Shaping a nanobody against a putative pterin-4-alpha-carbinolamine dehydratase

An arginine, long and positively charged, stands out from a largely helical site on our target, a putative pterin-4-alpha-carbinolamine dehydratase from Rhodobacterales. The binder is a nanobody, a single antibody domain with three variable loops, CDR1 to CDR3. All structures and binding effects described here are computed predictions rather than measurements.

Target sequence: MSDILSDEARHLLLEPLLKNGWALAEGRDALVKTYKFDSFVDAFGWMTRVAMWAEKWDHHPAWRNVYKTVEVELWSHDLGGLCAQDAKLARKMDSLICQSC

Starting nanobody: QVQLVEYGGGSVQAGGYLRLSCVASGSLSDILIVGWYRQAPGKERELVASIEDNGSTVYADSVKGRFTISRDNAKNTVYLQMNSLKPEDTAVYYCAAILTENLDPVYWGQGTQVTVSS

The predicted pose of the binder on its target:
């Protein structure tokens, strides 16, 4: 569906995410971020809200939840790297954190 | 699709200022990110500054504190205010945009020349 991010799109889409706590994985073309919540229910609730968008966009994260912590890795398995949909989901994940801002 | 046109380039002496404008043919509400790139002769294009639809901004280290990017949705225009210009800022400056609905193609303007003489 999407291609690996072009160099131009990469700079535009990734720089804001890096500023907001995302990082590029060492040695891989993937975005990683760890979210910490006040409770397990907050973490799972956030994951459920993300899952609704992931299903709508047919683009699902690789993530793990341990108690109040959710570790996220985004990349496109079929492409072997980052595509626009990874950035789109990353932005949505961040926006769903700031529900009461 | 969107068309972008840059305005405001020109020649100035070091220490001077210029303001570039990027006017979009469509609504800025359809644009997720607008970025300014520059390309000096013999060099690769580099990102100078970008602004998201939510107002968040990013700057290259080489221009932090000197350049300011802003957007005016009513005028469908993104501005780059360039202060304390240096000869090293001499380049063709390009406006680039990514749409909210389709993130993959980057839309480019034709570019505007900025020349800073010592």

Numbering runs sequentially along each chain, without an antibody scheme. The arginine is the target's Arg91. Nearby, a helical stretch of the target presents Glu8, Ala9, Leu12, Leu13 and Pro16 to the nanobody's loops and framework. Each step mutates the nanobody and is compared with the current lead, initially the starting design.

We begin with valine 106 to histidine in CDR3, where the valine rests against the target's Glu8 and Ala9. The mutation is predicted to be damaging. The model cannot place the variant reliably, so there are no new contacts to read. A polar ring may fit poorly where a compact aliphatic group sat.

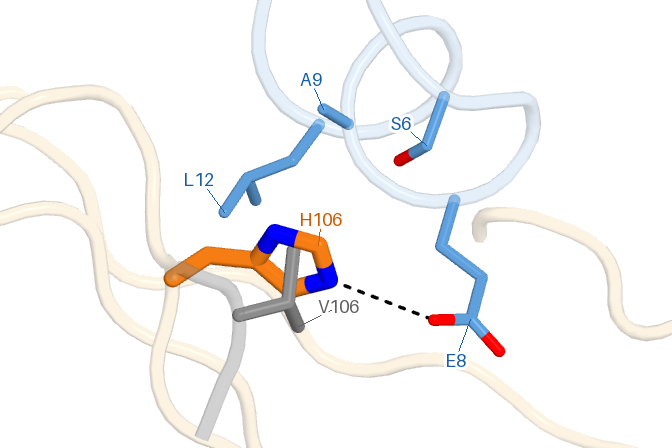
Valine 106 to histidine near the target's Glu8 and Ala9, with the old side chain gray, the new one orange and target residues blue. Only one of the repeated predictions is pictured each time, with dashes for its possible hydrogen bonds; a bond that most other predictions lack is treated as absent in the text.

Next comes threonine 57 to valine in CDR2. The threonine makes a backbone hydrogen bond to the target's Lys19. Predicted affinity is essentially unchanged, and the current lead stays. The similarly shaped valine has no steady target contact, which suggests that the bond contributes little.

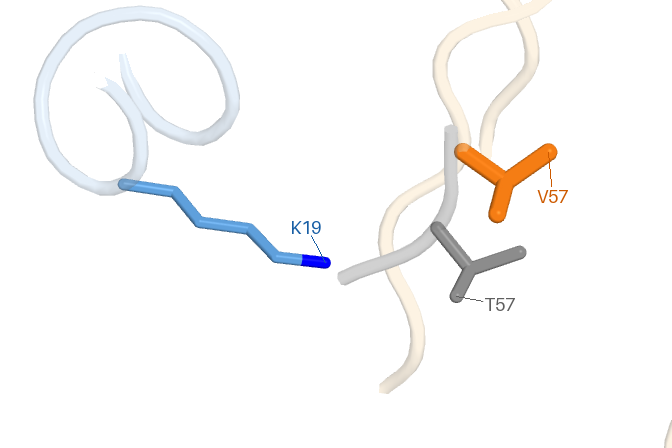
Threonine 57 to valine beside the target's Lys19.

The third step combines aspartate 53 to tryptophan, threonine 57 to glutamine and valine 106 to tyrosine. The CDR2 aspartate has no steady partner, while the threonine meets the target's Lys19 and the valine its Glu8 and Ala9. By the model, this variant is less likely to bind. Its placement is uncertain and no single mutation can be blamed, although a ring at 106 again accompanies a loss.

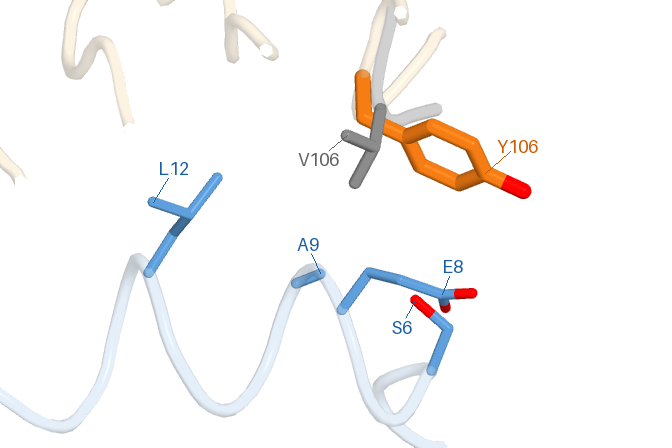
Valine 106 to tyrosine, laid onto the earlier design's pose, near the target's Glu8, Ala9 and Leu12.

Now leucine 32 to asparagine in CDR1 is paired with asparagine 102 to aspartate in CDR3. The leucine leans on the target's Arg91, and Asn102 has no lasting contact. Predicted affinity decreases, and no dependable arrangement emerges. Lost packing against the arginine could be responsible, as could the added negative charge.

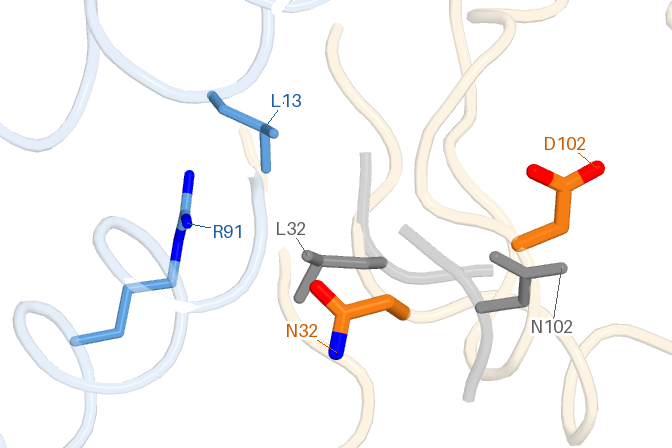
Leucine 32 to asparagine and asparagine 102 to aspartate, with the target's Leu13 and Arg91.

Take next glutamate 52 to arginine, isoleucine 98 to phenylalanine and aspartate 104 to glutamate. In CDR2, Glu52 touches the target's Pro16 and forms a salt bridge with Arg91. In CDR3, Ile98 covers the target's Ala9, Leu12 and Leu13, and Asp104 lies near the like-charged Asp3. The set is predicted to be damaging, leaving the binding geometry unresolved. The new arginine might repel Arg91, or the phenylalanine might crowd the leucines.

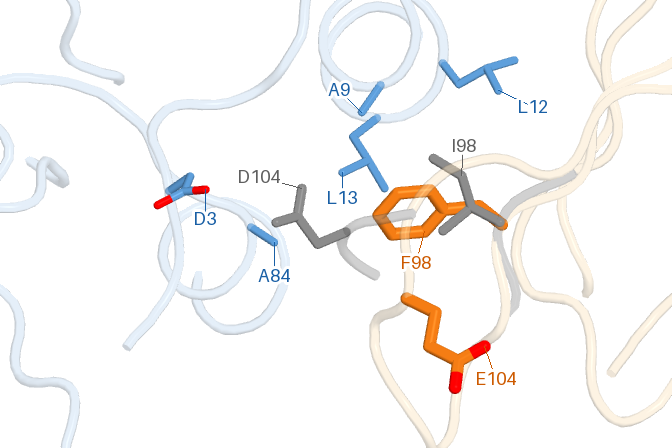
Isoleucine 98 to phenylalanine and aspartate 104 to glutamate, laid onto the earlier pose, with the target's Asp3, Leu12 and Leu13.

The sixth step brings glutamate 52 to isoleucine, threonine 100 to lysine and leucine 103 to tryptophan. Glu52 meets the target's Pro16 and Arg91. In CDR3, Thr100 has no steady contact, and Leu103 sits on the target's Ala84 and Lys88. Predicted affinity increases, and all three mutations enter the current lead.

Trp103 keeps the leucine's partners and reaches the target's Leu13 and Ala87, while Lys100 finds no partner. Ile52 retains Pro16 but gives up the salt bridge, and in this design the nanobody's Asp53 pairs with Arg91. Framework Trp108 gains a hydrogen bond to the target's Glu8. The tryptophan's broad ring at 103 plausibly buries more nonpolar surface, but this step cannot apportion credit.

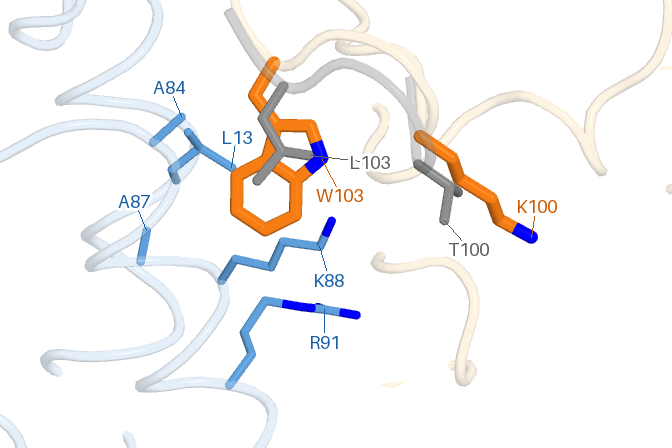
Leucine 103 to tryptophan and threonine 100 to lysine, with the target's Leu13, Ala84, Ala87, Lys88 and Arg91.

On this background come aspartate 53 to glycine and aspartate 104 to leucine. Asp53 holds the salt bridge to the target's Arg91, and Asp104 now hydrogen bonds to its Ser6. The variant is less likely to bind, by the model, and cannot be positioned with confidence. Neither replacement side chain can make those polar interactions, so either loss may matter.

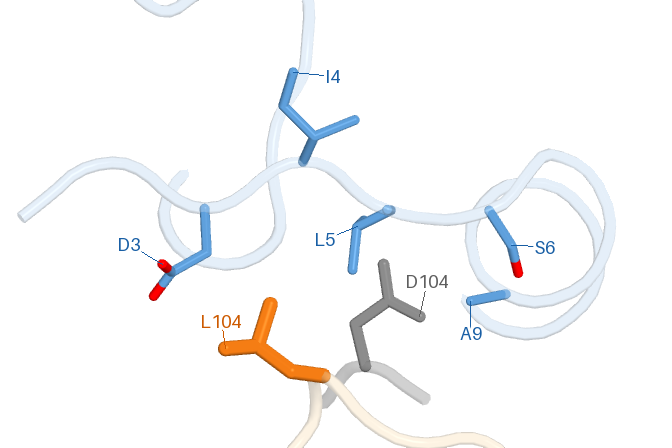
Aspartate 104 to leucine near the target's Asp3, Ser6 and Ala9.

Consider leucine 32 to serine, isoleucine 33 to leucine and tyrosine 59 to lysine. In CDR1, Leu32 contacts the target's Arg91 and Ile33 its Leu12, whereas Tyr59 in CDR2 has no steady contact. Predicted affinity decreases sharply, with no trustworthy complex to inspect. Reshaping two adjacent contact residues may spoil the loop's fit, though the lysine could also contribute.

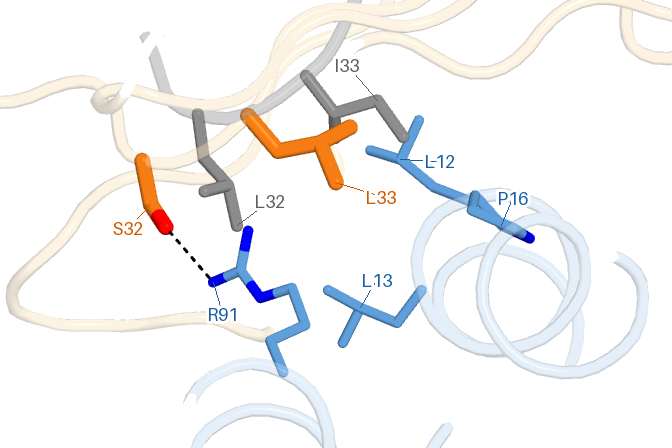
Isoleucine 33 to leucine and leucine 32 to serine, with the target's Leu12, Leu13 and Arg91.

The ninth step joins leucine 32 to isoleucine, serine 50 to aspartate and tyrosine 59 to leucine. Leu32 lies against the target's Arg91, Ser50 in CDR2 grazes its Leu12 and Pro16, and Tyr59 has no regular partner. The combination is predicted to be severely damaging. The model settles on no clear orientation. Burying a charge beside leucine and proline is a plausible cost, but this step and the previous one also share the loss of Tyr59.

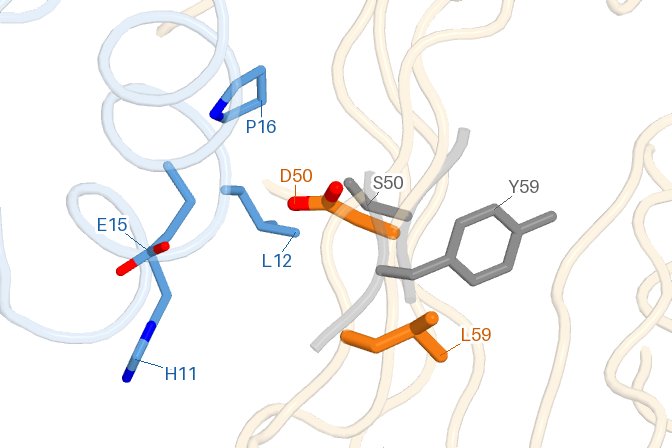
Serine 50 to aspartate and tyrosine 59 to leucine, with the target's Leu12, Glu15 and Pro16.

Isoleucine 33 to alanine shortens a side chain that presses on the target's Leu12. By the model, the nanobody becomes less likely to bind. Although the new geometry is uncertain, this mutation stands alone, and we can reasonably infer that a methyl group is too small to replace the isoleucine's hydrophobic contact.

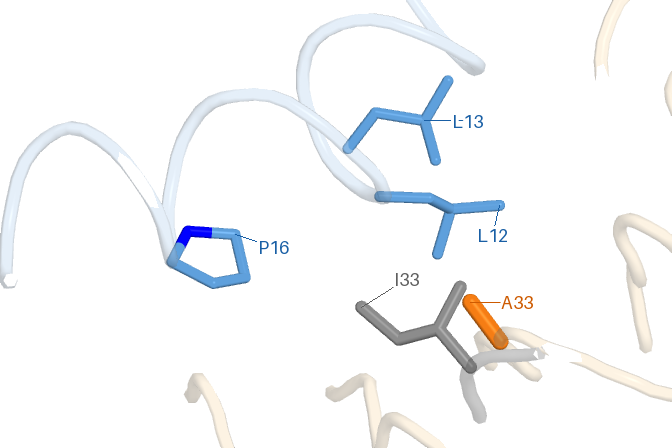
Isoleucine 33 to alanine near the target's Leu12, Leu13 and Pro16.

Valine 106 to isoleucine adds one carbon to the side chain touching the target's Glu8 and Ala9. It is predicted to be tolerated, with no clear gain, and is not carried forward at this step. The isoleucine keeps both partners. Framework Tyr37 gains packing and a hydrogen bond with the target's Glu8, while Trp108 loses its bond there. Ile98 leaves the target's Ala9, and Asp104 trades Ser6 for Ser2. These exchanges seem to cancel.

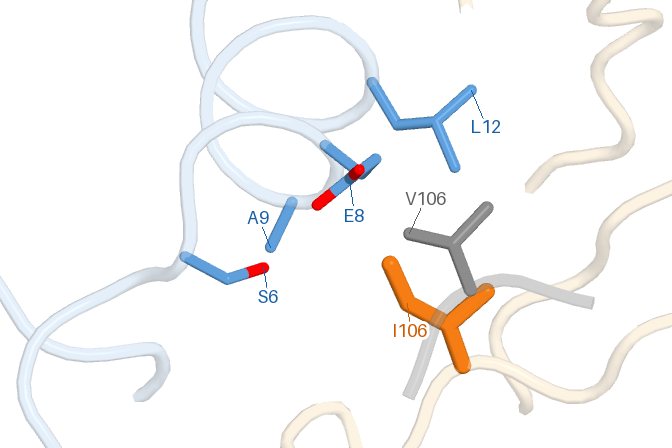
Valine 106 to isoleucine with the target's Ser6, Glu8, Ala9 and Leu12.

Leucine 32 to threonine replaces the nonpolar side chain lying along the target's Arg91. The mutation is predicted to be advantageous and joins the current lead. Thr32 hydrogen bonds to Arg91 and the nanobody's Ile52 now packs against that arginine, although Asp104 loses its bond to the target's Ser6. Arginine offers both polar groups and a greasy stem, and this arrangement appears to use both. Serine and asparagine can also hydrogen bond, but their variants carried other mutations, so the comparison is inconclusive.

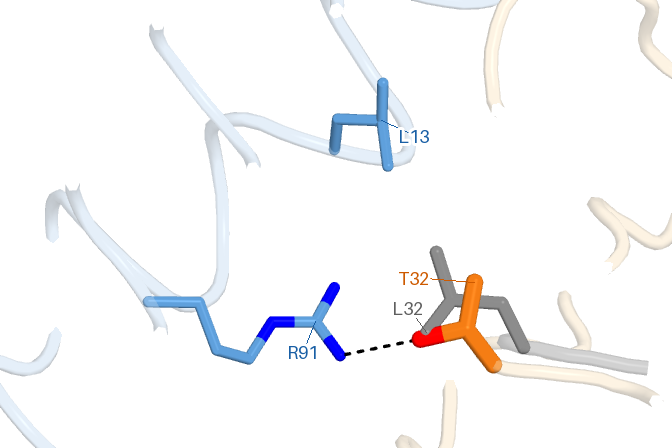
Leucine 32 to threonine beside the target's Leu13 and Arg91.

Tryptophan 103 to leucine restores the starting residue in place of a ring that now spans the target's Leu13, Ala87, Lys88 and Arg91. Predicted affinity decreases steeply, and the model loses any definite placement. This reversal isolates the tryptophan's value in the current lead. Leucine is probably too small to bridge these separate parts of the target.

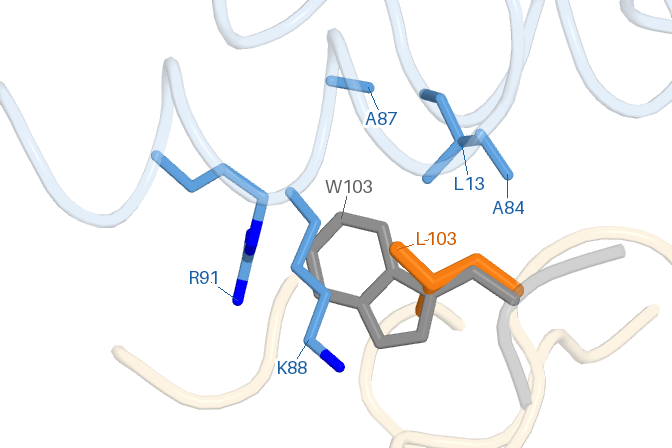
Tryptophan 103 to leucine among the target's Leu13, Ala87, Lys88 and Arg91.

Glycine 35 to glutamine comes with valine 58 to isoleucine. The CDR1 glycine just brushes the target's Leu12, and the CDR2 valine contacts its Glu15, Pro16 and Lys19. The model rates this variant much less likely to bind and offers no reliable structure. Both mutations add bulk, and crowding by the glutamine seems the likelier problem.

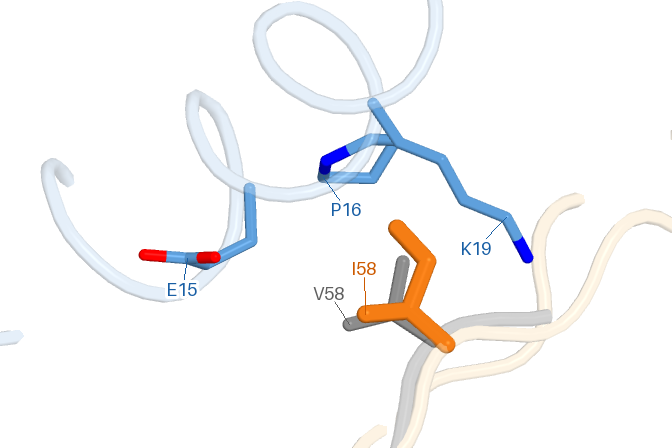
Valine 58 to isoleucine, laid onto the earlier pose, with the target's Glu15, Pro16 and Lys19.

The next mutations are serine 50 to glycine, isoleucine 98 to glutamine and aspartate 104 to glutamate. Ser50 skims the target's Leu12 and Pro16, Ile98 sits against its Leu12 and Leu13, and Asp104 only lightly meets Ser2, Ala9 and Ala84. Together they are predicted to be highly damaging, and the complex is poorly defined. A polar amide may suit the leucines badly. However, both variants altering Ile98 also carry Glu104, so their effects cannot be separated.

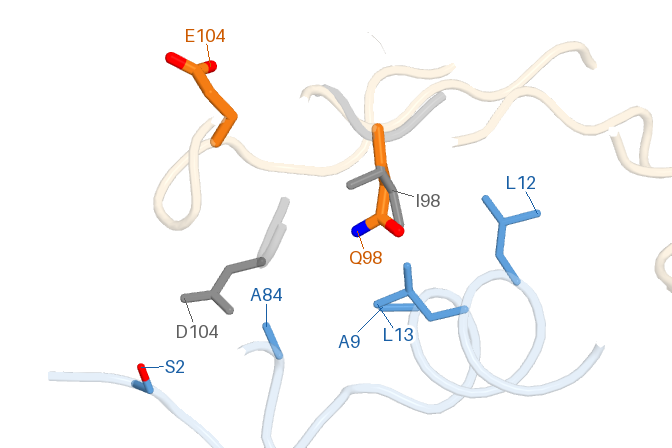
Isoleucine 98 to glutamine and aspartate 104 to glutamate, laid onto the earlier pose, with the target's Ser2, Leu12 and Leu13.

Alanine 96 to leucine enlarges a residue at the base of CDR3 that makes glancing contact with the target's Leu12. Predicted affinity decreases greatly, and no convincing docking remains. There is probably too little room here, even for a side chain whose hydrophobic chemistry matches its neighbor's.

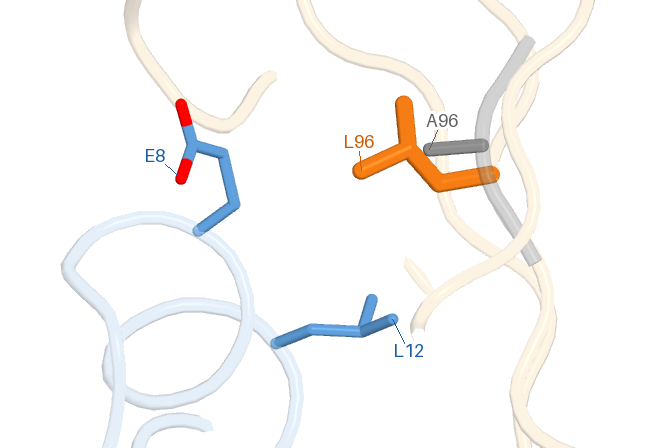
Alanine 96 to leucine near the target's Glu8 and Leu12.

Aspartate 30 to isoleucine now accompanies valine 106 to isoleucine. The CDR1 aspartate has no steady contact, and in the current lead the valine touches only the target's Ala9. The pair is predicted to be advantageous, and both are kept. Ile106 reaches Glu8 as well as Ala9. The nanobody's Tyr37 gains packing with the target's Glu8, framework Leu47 with Leu12, and Asp104 bonds to Ser2. Ile30 has no steady contact, so the contacts do not explain any role it plays. Since Ile106 alone was neutral in an earlier background, neither mutation earns sole credit.

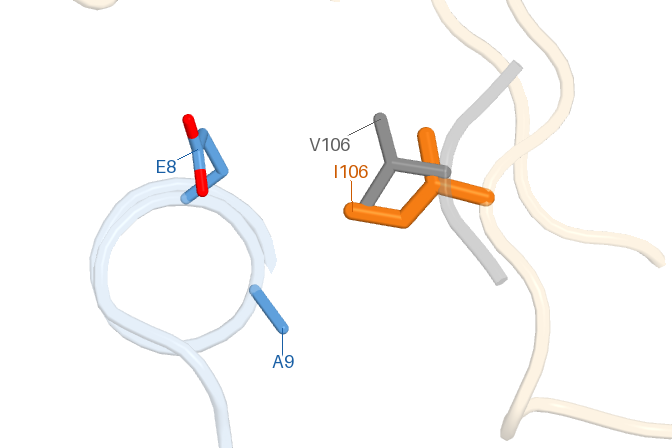
Valine 106 to isoleucine against the target's Glu8 and Ala9.

This design is the best overall, carrying Ile30, Thr32, Ile52, Lys100, Trp103 and Ile106. By the model, it is far more likely to bind than the starting nanobody, although confidence in its interface is only moderate.

Final nanobody: QVQLVEYGGGSVQAGGYLRLSCVASGSLSIITIVGWYRQAPGKERELVASIIDNGSTVYADSVKGRFTISRDNAKNTVYLQMNSLKPEDTAVYYCAAILKENWDPIYWGQGTQVTVSS

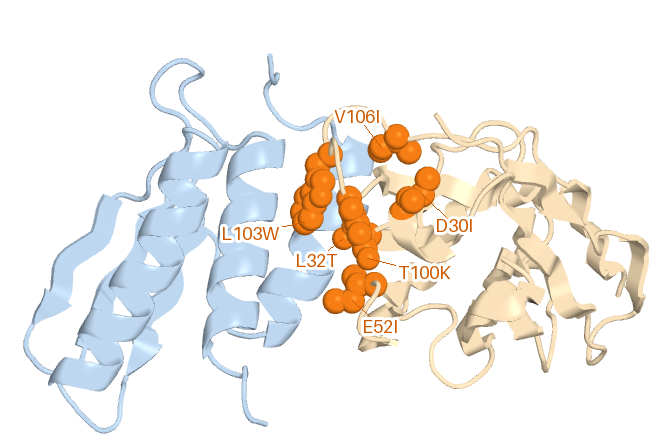
The final complex, with the target pale blue, the nanobody pale orange and side chains that differ from the start as orange spheres.

For this target, the predictions favor closely fitted hydrophobic cover over Leu12 and Leu13, supplied by the nanobody's Ile33 and Ile98 with framework Tyr37 and Leu47. They favor a large aromatic at nanobody position 103, reaching from the target's Leu13 to Ala87, Lys88 and Arg91. Around Arg91 they favor mixed chemistry: a hydrogen bond from Thr32, a salt bridge from Asp53 and nonpolar packing from Ile52. Position 106 suits valine or isoleucine against the target's Glu8 and Ala9.

The clearest things to avoid are shrinking nanobody residues 33 or 103, enlarging 96, and placing a polar ring at 106. Combined mutations suggest, less firmly, avoiding bulk at 35, negative charge at 50, positive charge at 52 and a polar side chain at 98.